# Changing a minibinder against the 6-Cys domain of P230

The target was the 6-Cys domain of gametocyte surface protein P230 from Plasmodium falciparum.

Target sequence: KIKGCNFHESKLDYFNENISSDTHECTLHAYENDIIGFNCLETTHPNEVEVEVEDAEIYLQPENCFNNVYKGLNSVDITTILKNAQTYNINNKKTPTFLKIPPYNLLEDVEISCQCTIKQVVKKIKVIITKNDTVLLKRE

Starting binder: GSSSLSKEEEKYFDAVLKQILKIGKQNGLESVTEEAVEKKIEKLKKKSSLKAAFNFYVSFILALQNPDEELKKLFSQ

Predicted structure:
Amino acid sequence: KIKGCNFHESKLDYFNENISSDTHECTLHAYENDIIGFNCLETTHPNEVEVEVEDAEIYLQPENCFNNVYKGLNSVDITTILKNAQTYNINNKKTPTFLKIPPYNLLEDVEISCQCTIKQVVKKIKVIITKNDTVLLKRE
Amino acid sequence: GSSSLSKEEEKYFDAVLKQILKIGKQNGLESVTEEAVEKKIEKLKKKSSLKAAFNFYVSFILALQNPDEELKKLFSQ
Repeated sequence: KIKGCNFHESKLDYFNENISSDTHECTLHAYENDIIGFNCLETTHPNEVEVEVEDAEIYLQPENCFNNVYKGLNSVDITTILKNAQTYNINNKKTPTFLKIPPYNLLEDVEISCQCTIKQVVKKIKVIITKNDTVLLKRE
Repeated sequence: GSSSLSKEEEKYFDAVLKQILKIGKQNGLESVTEEAVEKKIEKLKKKSSLKAAFNFYVSFILALQNPDEELKKLFSQ
């Protein structure tokens, strides 16, 4: 299953976390080779593209999550944190969006986040990319 | 069975196919060929379910965790 935050009301069997409509924030811990997912929009099918949700009230921050993510208050390219990170989206849709965590070498945990706003309701994903073990990894 | 998909449903299956091929090319995954993906997509169209297409796409994304082993399973009958 995908280690991810599904804020859509429909339960999706492939997410390990299906978030209730009352919850506004989901926090995950991630390691190398994890696939992280974020879904806050209803539209997973072409027919749902025409569901009337006002476009001015649907937005993703940063717009290209997970290509860009917040680190603290700054929007940064994910590759500045995870050099070889890969992201995947379906059909030019903003969500669901996926991030594959590459091999990395971090001396401290790094928190990244994205948020999605629909009709003034904000849903936020936080991903804590867990530092490597304190043993010197360069000996590999 | 025969396909009874709407034009919008056909467009969605095509979008899934194209995205999988794009990811395969970006990752140098030789097993992700147009022939293999098209064969699988045509099989899924017989189910006449956009959810099946989406589930296949998510399964493909998950397979990227271990592509040498999992892609073969994904594209098998």

All structures and binding effects described here were computed, not measured.

## Y12F and N55D

The Y12F and N55D mutant was a keeper, predicted to bind better than the starting design, and it became the baseline. In binder helix 1, Y12 had hydrogen-bonded to the backbone of target T44 and rested against T44, H45 and P46. Lacking the hydroxyl, F12 lay against target I90 and T95, which may suit a nonpolar ring. In helix 3, N55 had grazed target Y14, while D55 made no lasting contact. Neither change was tested alone.

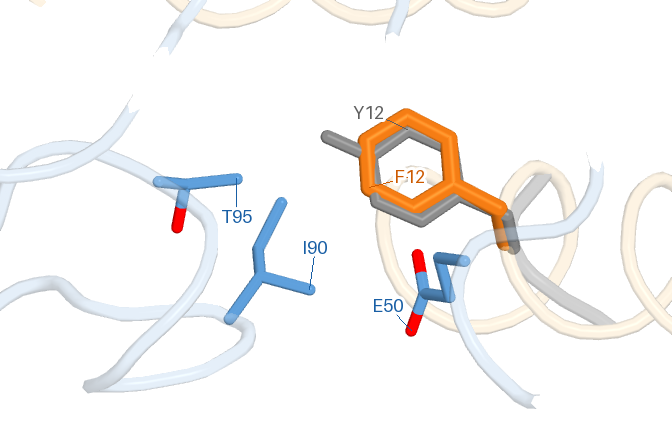
Y12F near target E50, I90 and T95, with the old binder overlaid on the new pose, the old side chain gray, the new one orange and target residues blue. Only one of the repeated predictions is pictured each time, with dashes for its possible hydrogen bonds; the discussion ignores those that don't recur across predictions.

## Q19I and L62K

After Q19I and L62K, the binder was predicted to bind more tightly, and both changes were carried forward. In helix 1, Q19 had touched only target I90, whereas I19 covered Y88, N89 and I90, plausibly burying more nonpolar surface. In helix 3, K62 kept the leucine's contact with target I2 but lost K1. Binder N27 also gained a hydrogen bond to target K100.

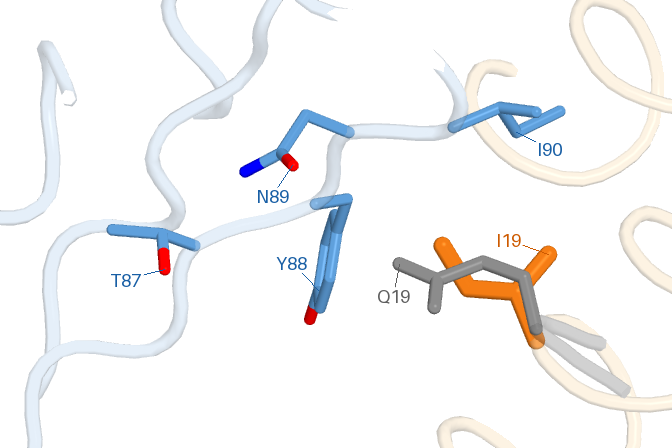
Q19I beside target Y88, N89 and I90.

## S6R and V58T

Applied to this binder, S6R and V58T were predicted to be neutral, and were not kept. Binder position 6, in a loop, made no steady contact before or after. In helix 3, T58 sat against target Y14 just as valine had, probably because the two side chains have nearly the same shape.

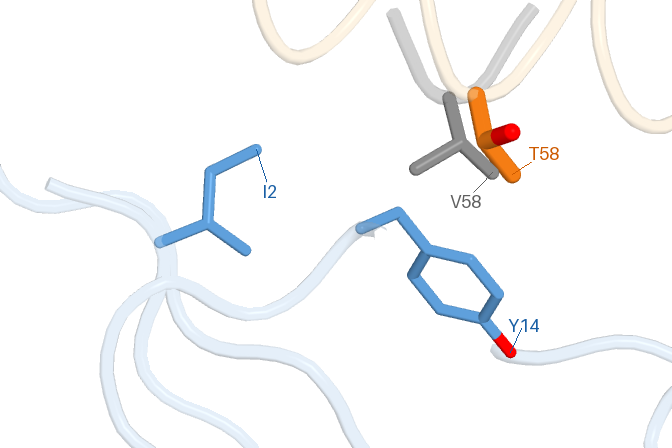
V58T beside target I2 and Y14.

## S6R and E8K

With S6R and E8K, predicted affinity stayed about where it was, and the baseline stood. Reversing the charge at position 8 in helix 1 gave a previously unengaged residue a salt bridge to target E52, while R6 remained free. Losses elsewhere, including the bond from binder N27 to target K100, may have offset the new pairing.

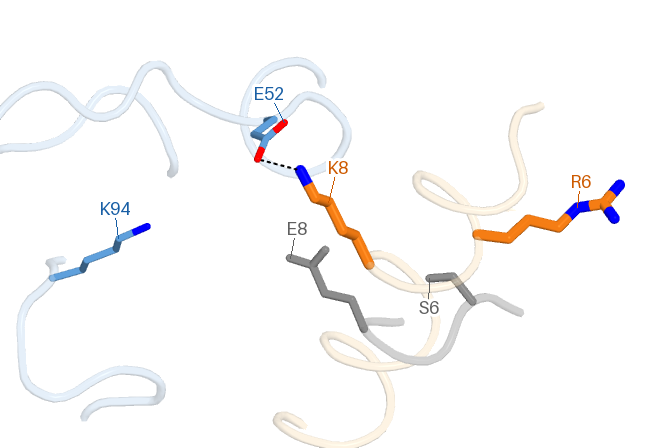
E8K and S6R with target E52 and K94.

## S6R and E42N

With S6R and E42N, the binder ranked alongside the baseline in the predictions, and neither change was adopted. Neither loop position 6 nor position 42 in helix 2 engaged the target before or after, which fits the flat result.

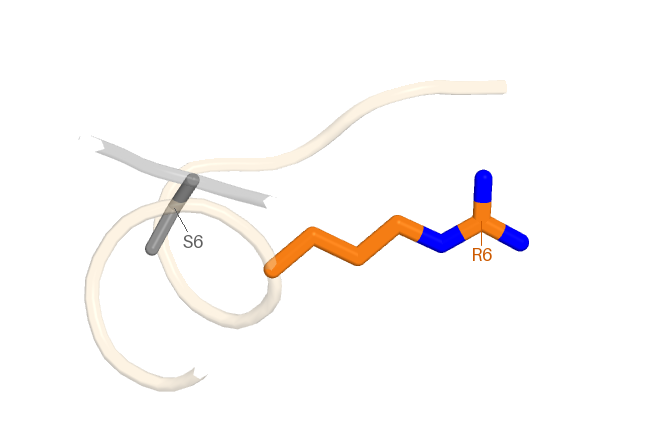
S6R, with no target residue near enough to draw.

## Q26K and K62F

The Q26K and K62F mutant was dropped, as it was predicted to bind far worse. Binder Q26, in helix 1, had rested on target Q86, and binder K62 on target I2. The mutant could not be placed reliably on the target, so its contacts cannot explain the loss.

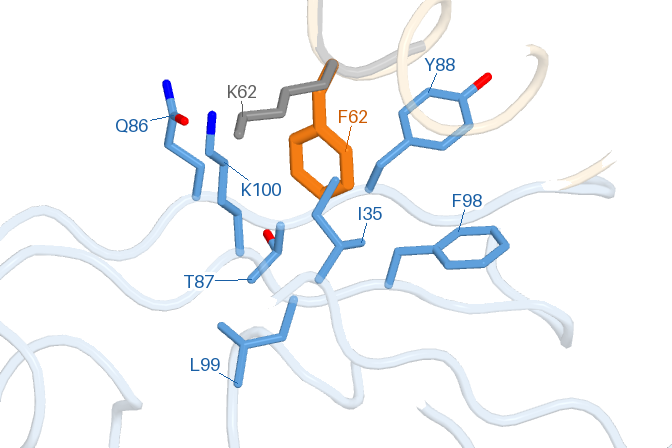
K62F with target I35, Y88, F98 and K100, the old binder overlaid on the new pose.

## K51V and Y57I

After K51V and Y57I, both in helix 3, the binder was expected to bind far more loosely, and the pair was discarded. V51 traded a glancing contact with target N47 for packing against H45. Binder Y57 had spanned target I90 and F98, but I57 reached only I90, and the pose shifted. Losing the ring's reach is a plausible cause, though K51V may have contributed.

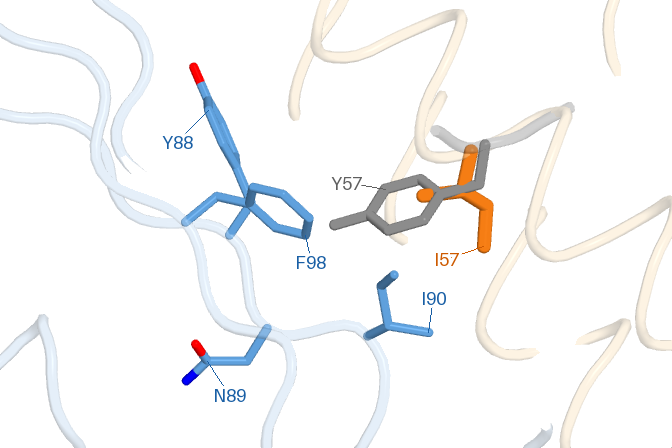
Y57I among target Y88, N89, I90 and F98.

## Y57F and K62A

Together, Y57F and K62A were predicted to be slightly detrimental, and were left behind. F57 kept target I90 and F98 and added Y88 and N89, while A62 still touched target I2. However, the pose shifted, and binder I19 lost target Y88 and I90. Keeping a six-membered ring at 57 may have limited the cost.

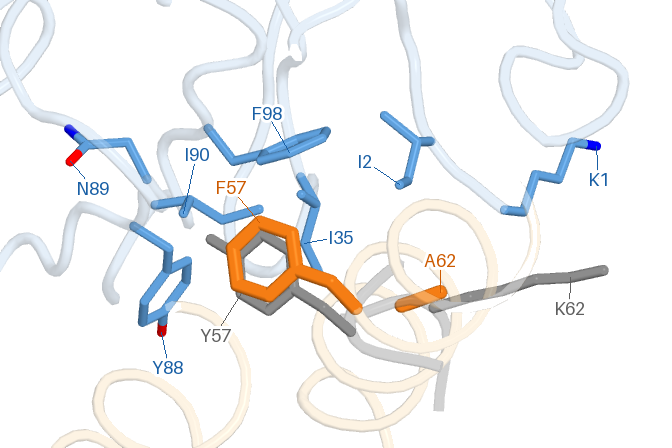
Y57F and K62A with target I2, Y88, N89, I90 and F98.

## F12W, I19T and Q65I

With F12W, I19T and Q65I, predicted affinity fell steeply, so the baseline stayed. The larger W12 kept target I90 and reached N92 and K93, but the smaller, more polar T19 lost its hold on target Y88, N89 and I90. In helix 3, I65 exchanged a hydrogen bond to the target K1 backbone for packing against K1, I2 and I35. The added packing apparently did not repay these losses.

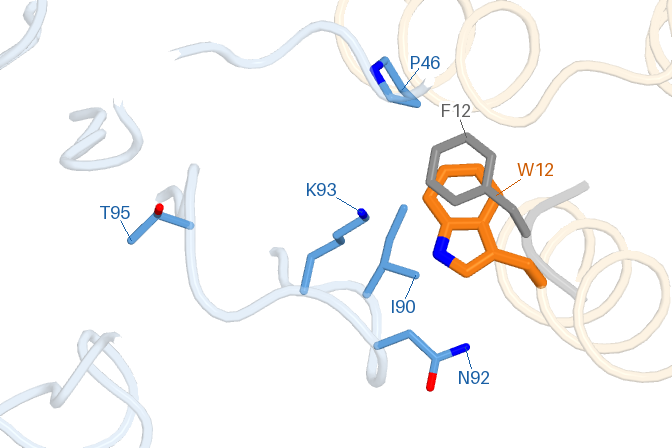
F12W near target I90, N92 and K93.

## E8Y and Y57W

With E8Y and Y57W, the binder was predicted to rank below the baseline and was set aside. Y8 gained a hydrogen bond to target E50. W57 kept target I90 but swapped F98 for Y88, and in the shifted pose binder I19 lost target Y88 and I90. Tryptophan may be too bulky to share this patch with I19.

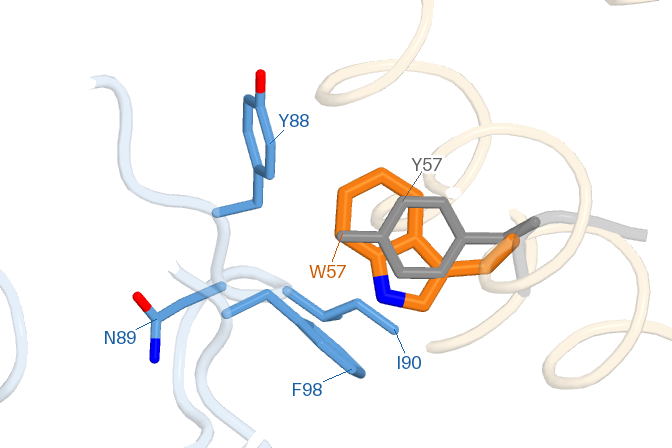
Y57W among target Y88, N89, I90 and F98.

## E9T and N27D

The E9T and N27D mutant was predicted to bind worse and was dropped. In helix 1, position 9 made no stable contact either way. Binder N27 had hydrogen-bonded to target Q86 and K100, whereas D27 kept only Q86. An aspartate might seem a natural partner for that lysine, but no salt bridge appeared, perhaps leaving the new charge poorly compensated.

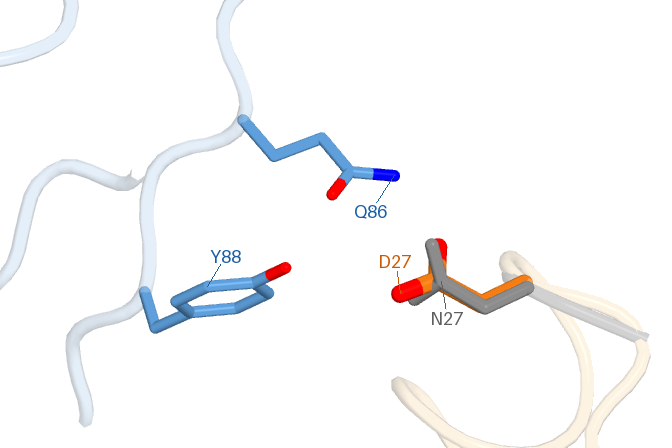
N27D near target Q86 and Y88, the old binder overlaid on the new pose.

## I19Q and Q26L

After I19Q and Q26L, the binder was expected to bind much as before, and the baseline was retained. Q19 kept target I90 but lost Y88 and N89, while L26 lay on target Q86 as glutamine had. This cautions against crediting the earlier gain to Q19I alone: either isoleucine mattered less than its contacts suggested, or L26 made up for its loss.

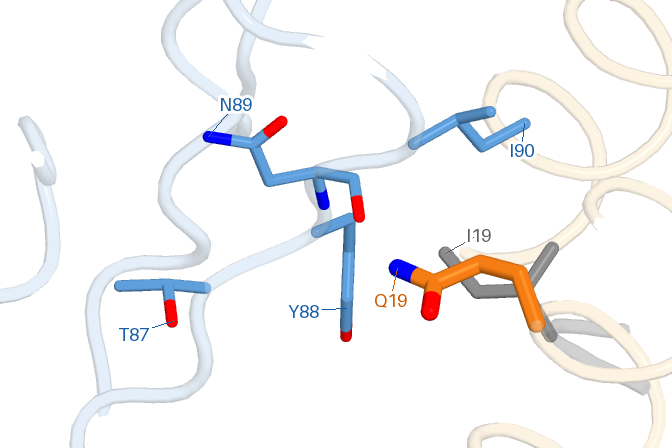
I19Q beside target Y88, N89 and I90.

## E8K, V58T and K62I

Applied together, E8K, V58T and K62I were predicted to be slightly beneficial, and all three entered the baseline. K8 formed a salt bridge with target E52, T58 stayed on target Y14, and I62 kept target I2 while adding Y14. Since E8K and V58T had each been neutral alongside S6R, the extra nonpolar packing at 62 is a tempting explanation, but no mutant isolated it.

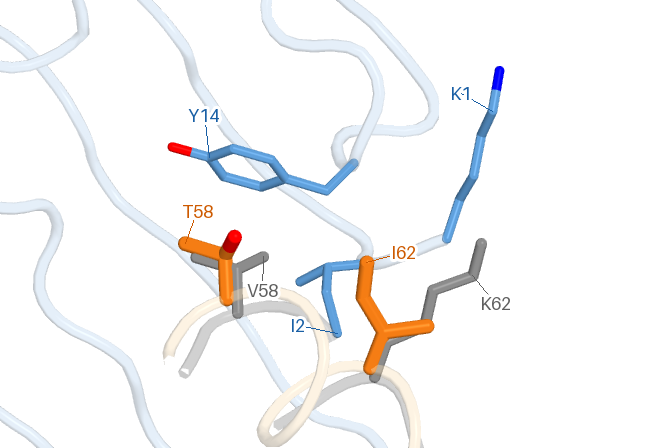
K62I and V58T with target K1, I2 and Y14.

## S4K and S6R

With S4K and S6R, computed affinity was essentially unchanged, and neither was kept. Both positions lie in the binder's N-terminal loop, where neither the serines nor their positively charged replacements found a steady partner on the target.

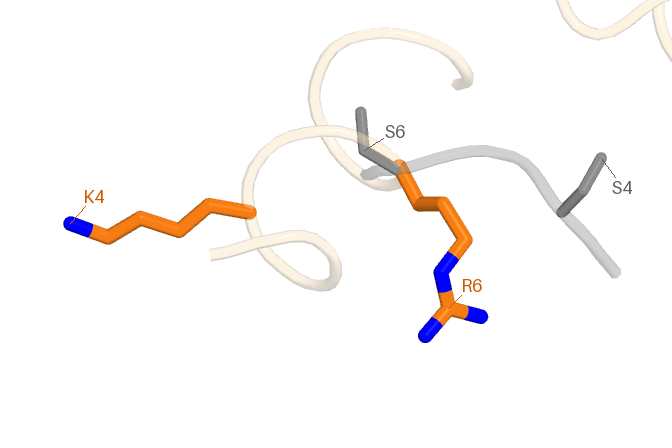
S4K and S6R, the old binder overlaid on the new pose, with no target residue near enough to draw.

## I23V, F54H and Y57L

With I23V, F54H and Y57L, the binder was predicted to rank far below the baseline and was discarded. In helix 1, I23 had touched target Y88. In helix 3, F54 had covered target Y14, T95 and P96, and Y57 had met target I90 and F98. No dependable pose emerged for the mutant. Making all three smaller or more polar may have removed too much hydrophobic surface.

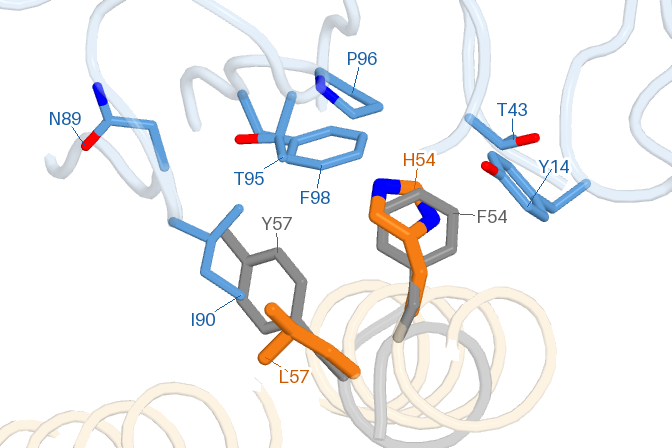
F54H and Y57L with target Y14, I90, T95, P96 and F98.

## F12Y and Q65Y

The F12Y and Q65Y mutant was dropped for weaker predicted binding. Y12 kept target I90 and added P46. Y65 hydrogen-bonded to the backbone of target I35 instead of K1, and lay against I2 and I35. Meanwhile, binder I19, N27 and F54 lost target Y88, K100 and Y14 respectively, suggesting that accommodating the tyrosines disturbed other contacts.

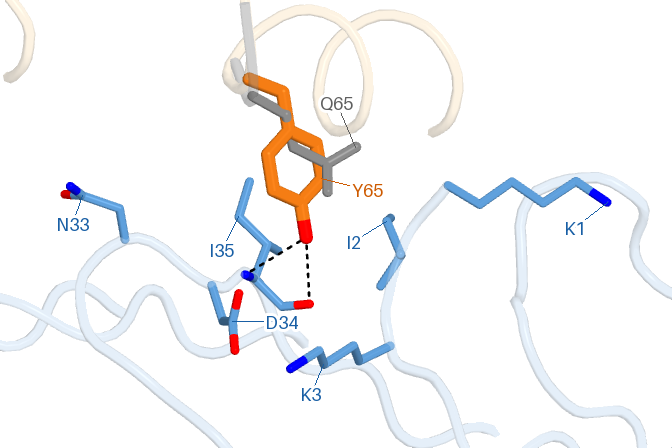
Q65Y near target K1, I2 and I35.

## N27Q, F54T and Q65F

After N27Q, F54T and Q65F, the binder was predicted to bind much more loosely, and none was kept. It took a different pose, in which Q27 touched target Y88 instead of bonding to Q86 and K100. T54 met target L12 in place of Y14, T95 and P96, and F65 left target K1 for a site spanning I35, Q86, T87 and K100. Removing the ring at 54 may have released an anchor, although the changes cannot be separated.

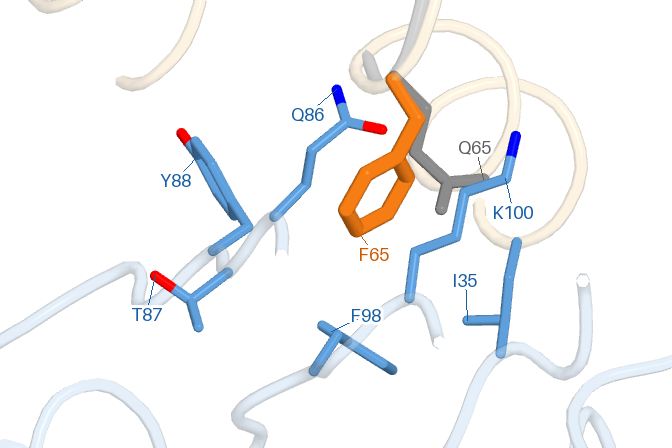
Q65F with target I35, Q86, T87 and K100, the old binder overlaid on the new pose.

## S3E and I19F

In this binder, S3E and I19F were predicted to be strongly detrimental, and were rejected. Loop position 3 remained unengaged. F19 kept target Y88 and I90 but lost N89, while binder N27, F54 and I61 lost target K100, Y14 and I35 respectively. The larger ring may have kept the rest of the binder from settling closely.

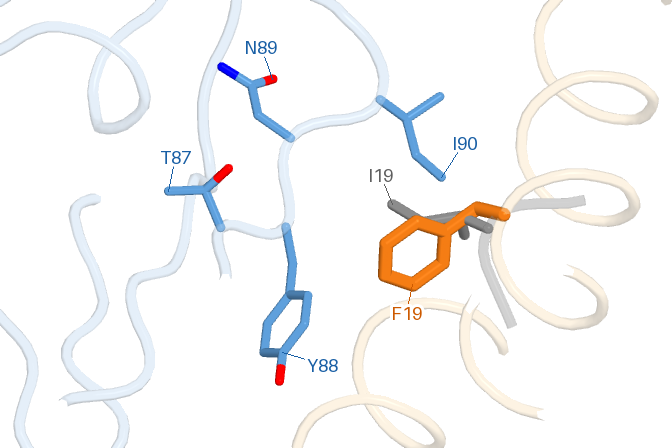
I19F beside target Y88, N89 and I90.

## The final design

The best design was the baseline set by E8K, V58T and K62I. It differed from the start by E8K, Y12F, Q19I, N55D, V58T and L62I, and was predicted to bind far better, with moderate confidence in the modelled interface.

Final binder: GSSSLSKKEEKFFDAVLKIILKIGKQNGLESVTEEAVEKKIEKLKKKSSLKAAFDFYTSFIIALQNPDEELKKLFSQ

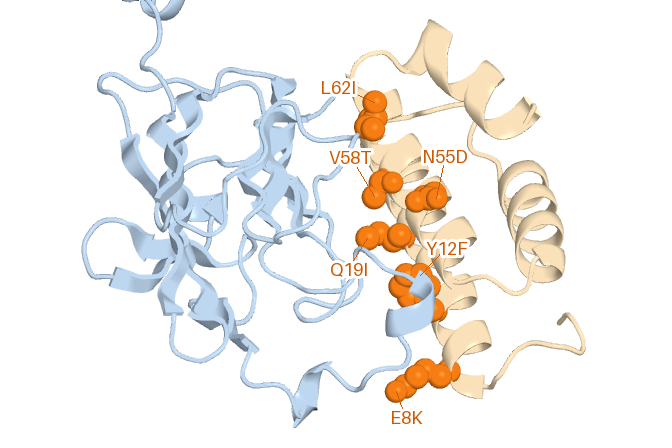
The final complex, with the target pale blue, the binder pale orange and side chains that differ from the start as orange spheres.

## What this target wants from a binder

The predictions favored a largely nonpolar face built from helices 1 and 3. Binder F12, I19, I23, Y57, I61 and L64 covered the target patch of I35, Y88, I90 and F98, while binder F54, T58 and I62 gathered around target Y14. The preferred side chains were phenylalanine at 12 and 54, tyrosine at 57, valine or threonine at 58, and perhaps isoleucine at 62. Position 19 accepted isoleucine, or glutamine when paired with L26.

Around that face, the predictions favored neutral amides: binder N27 bonding to target Q86 and K100, and binder Q65 to the target K1 backbone. Binder K8 paired with target E52, without a clear benefit of its own.

Because changes always came in groups, the warnings are inferences. The predictions argued against removing the rings at 54 or 57, enlarging those at 12 or 57, placing phenylalanine at 19 or 62 or threonine at 19, and replacing the amides at 27 or 65. Extra positive charge in the N-terminal loop brought no predicted gain.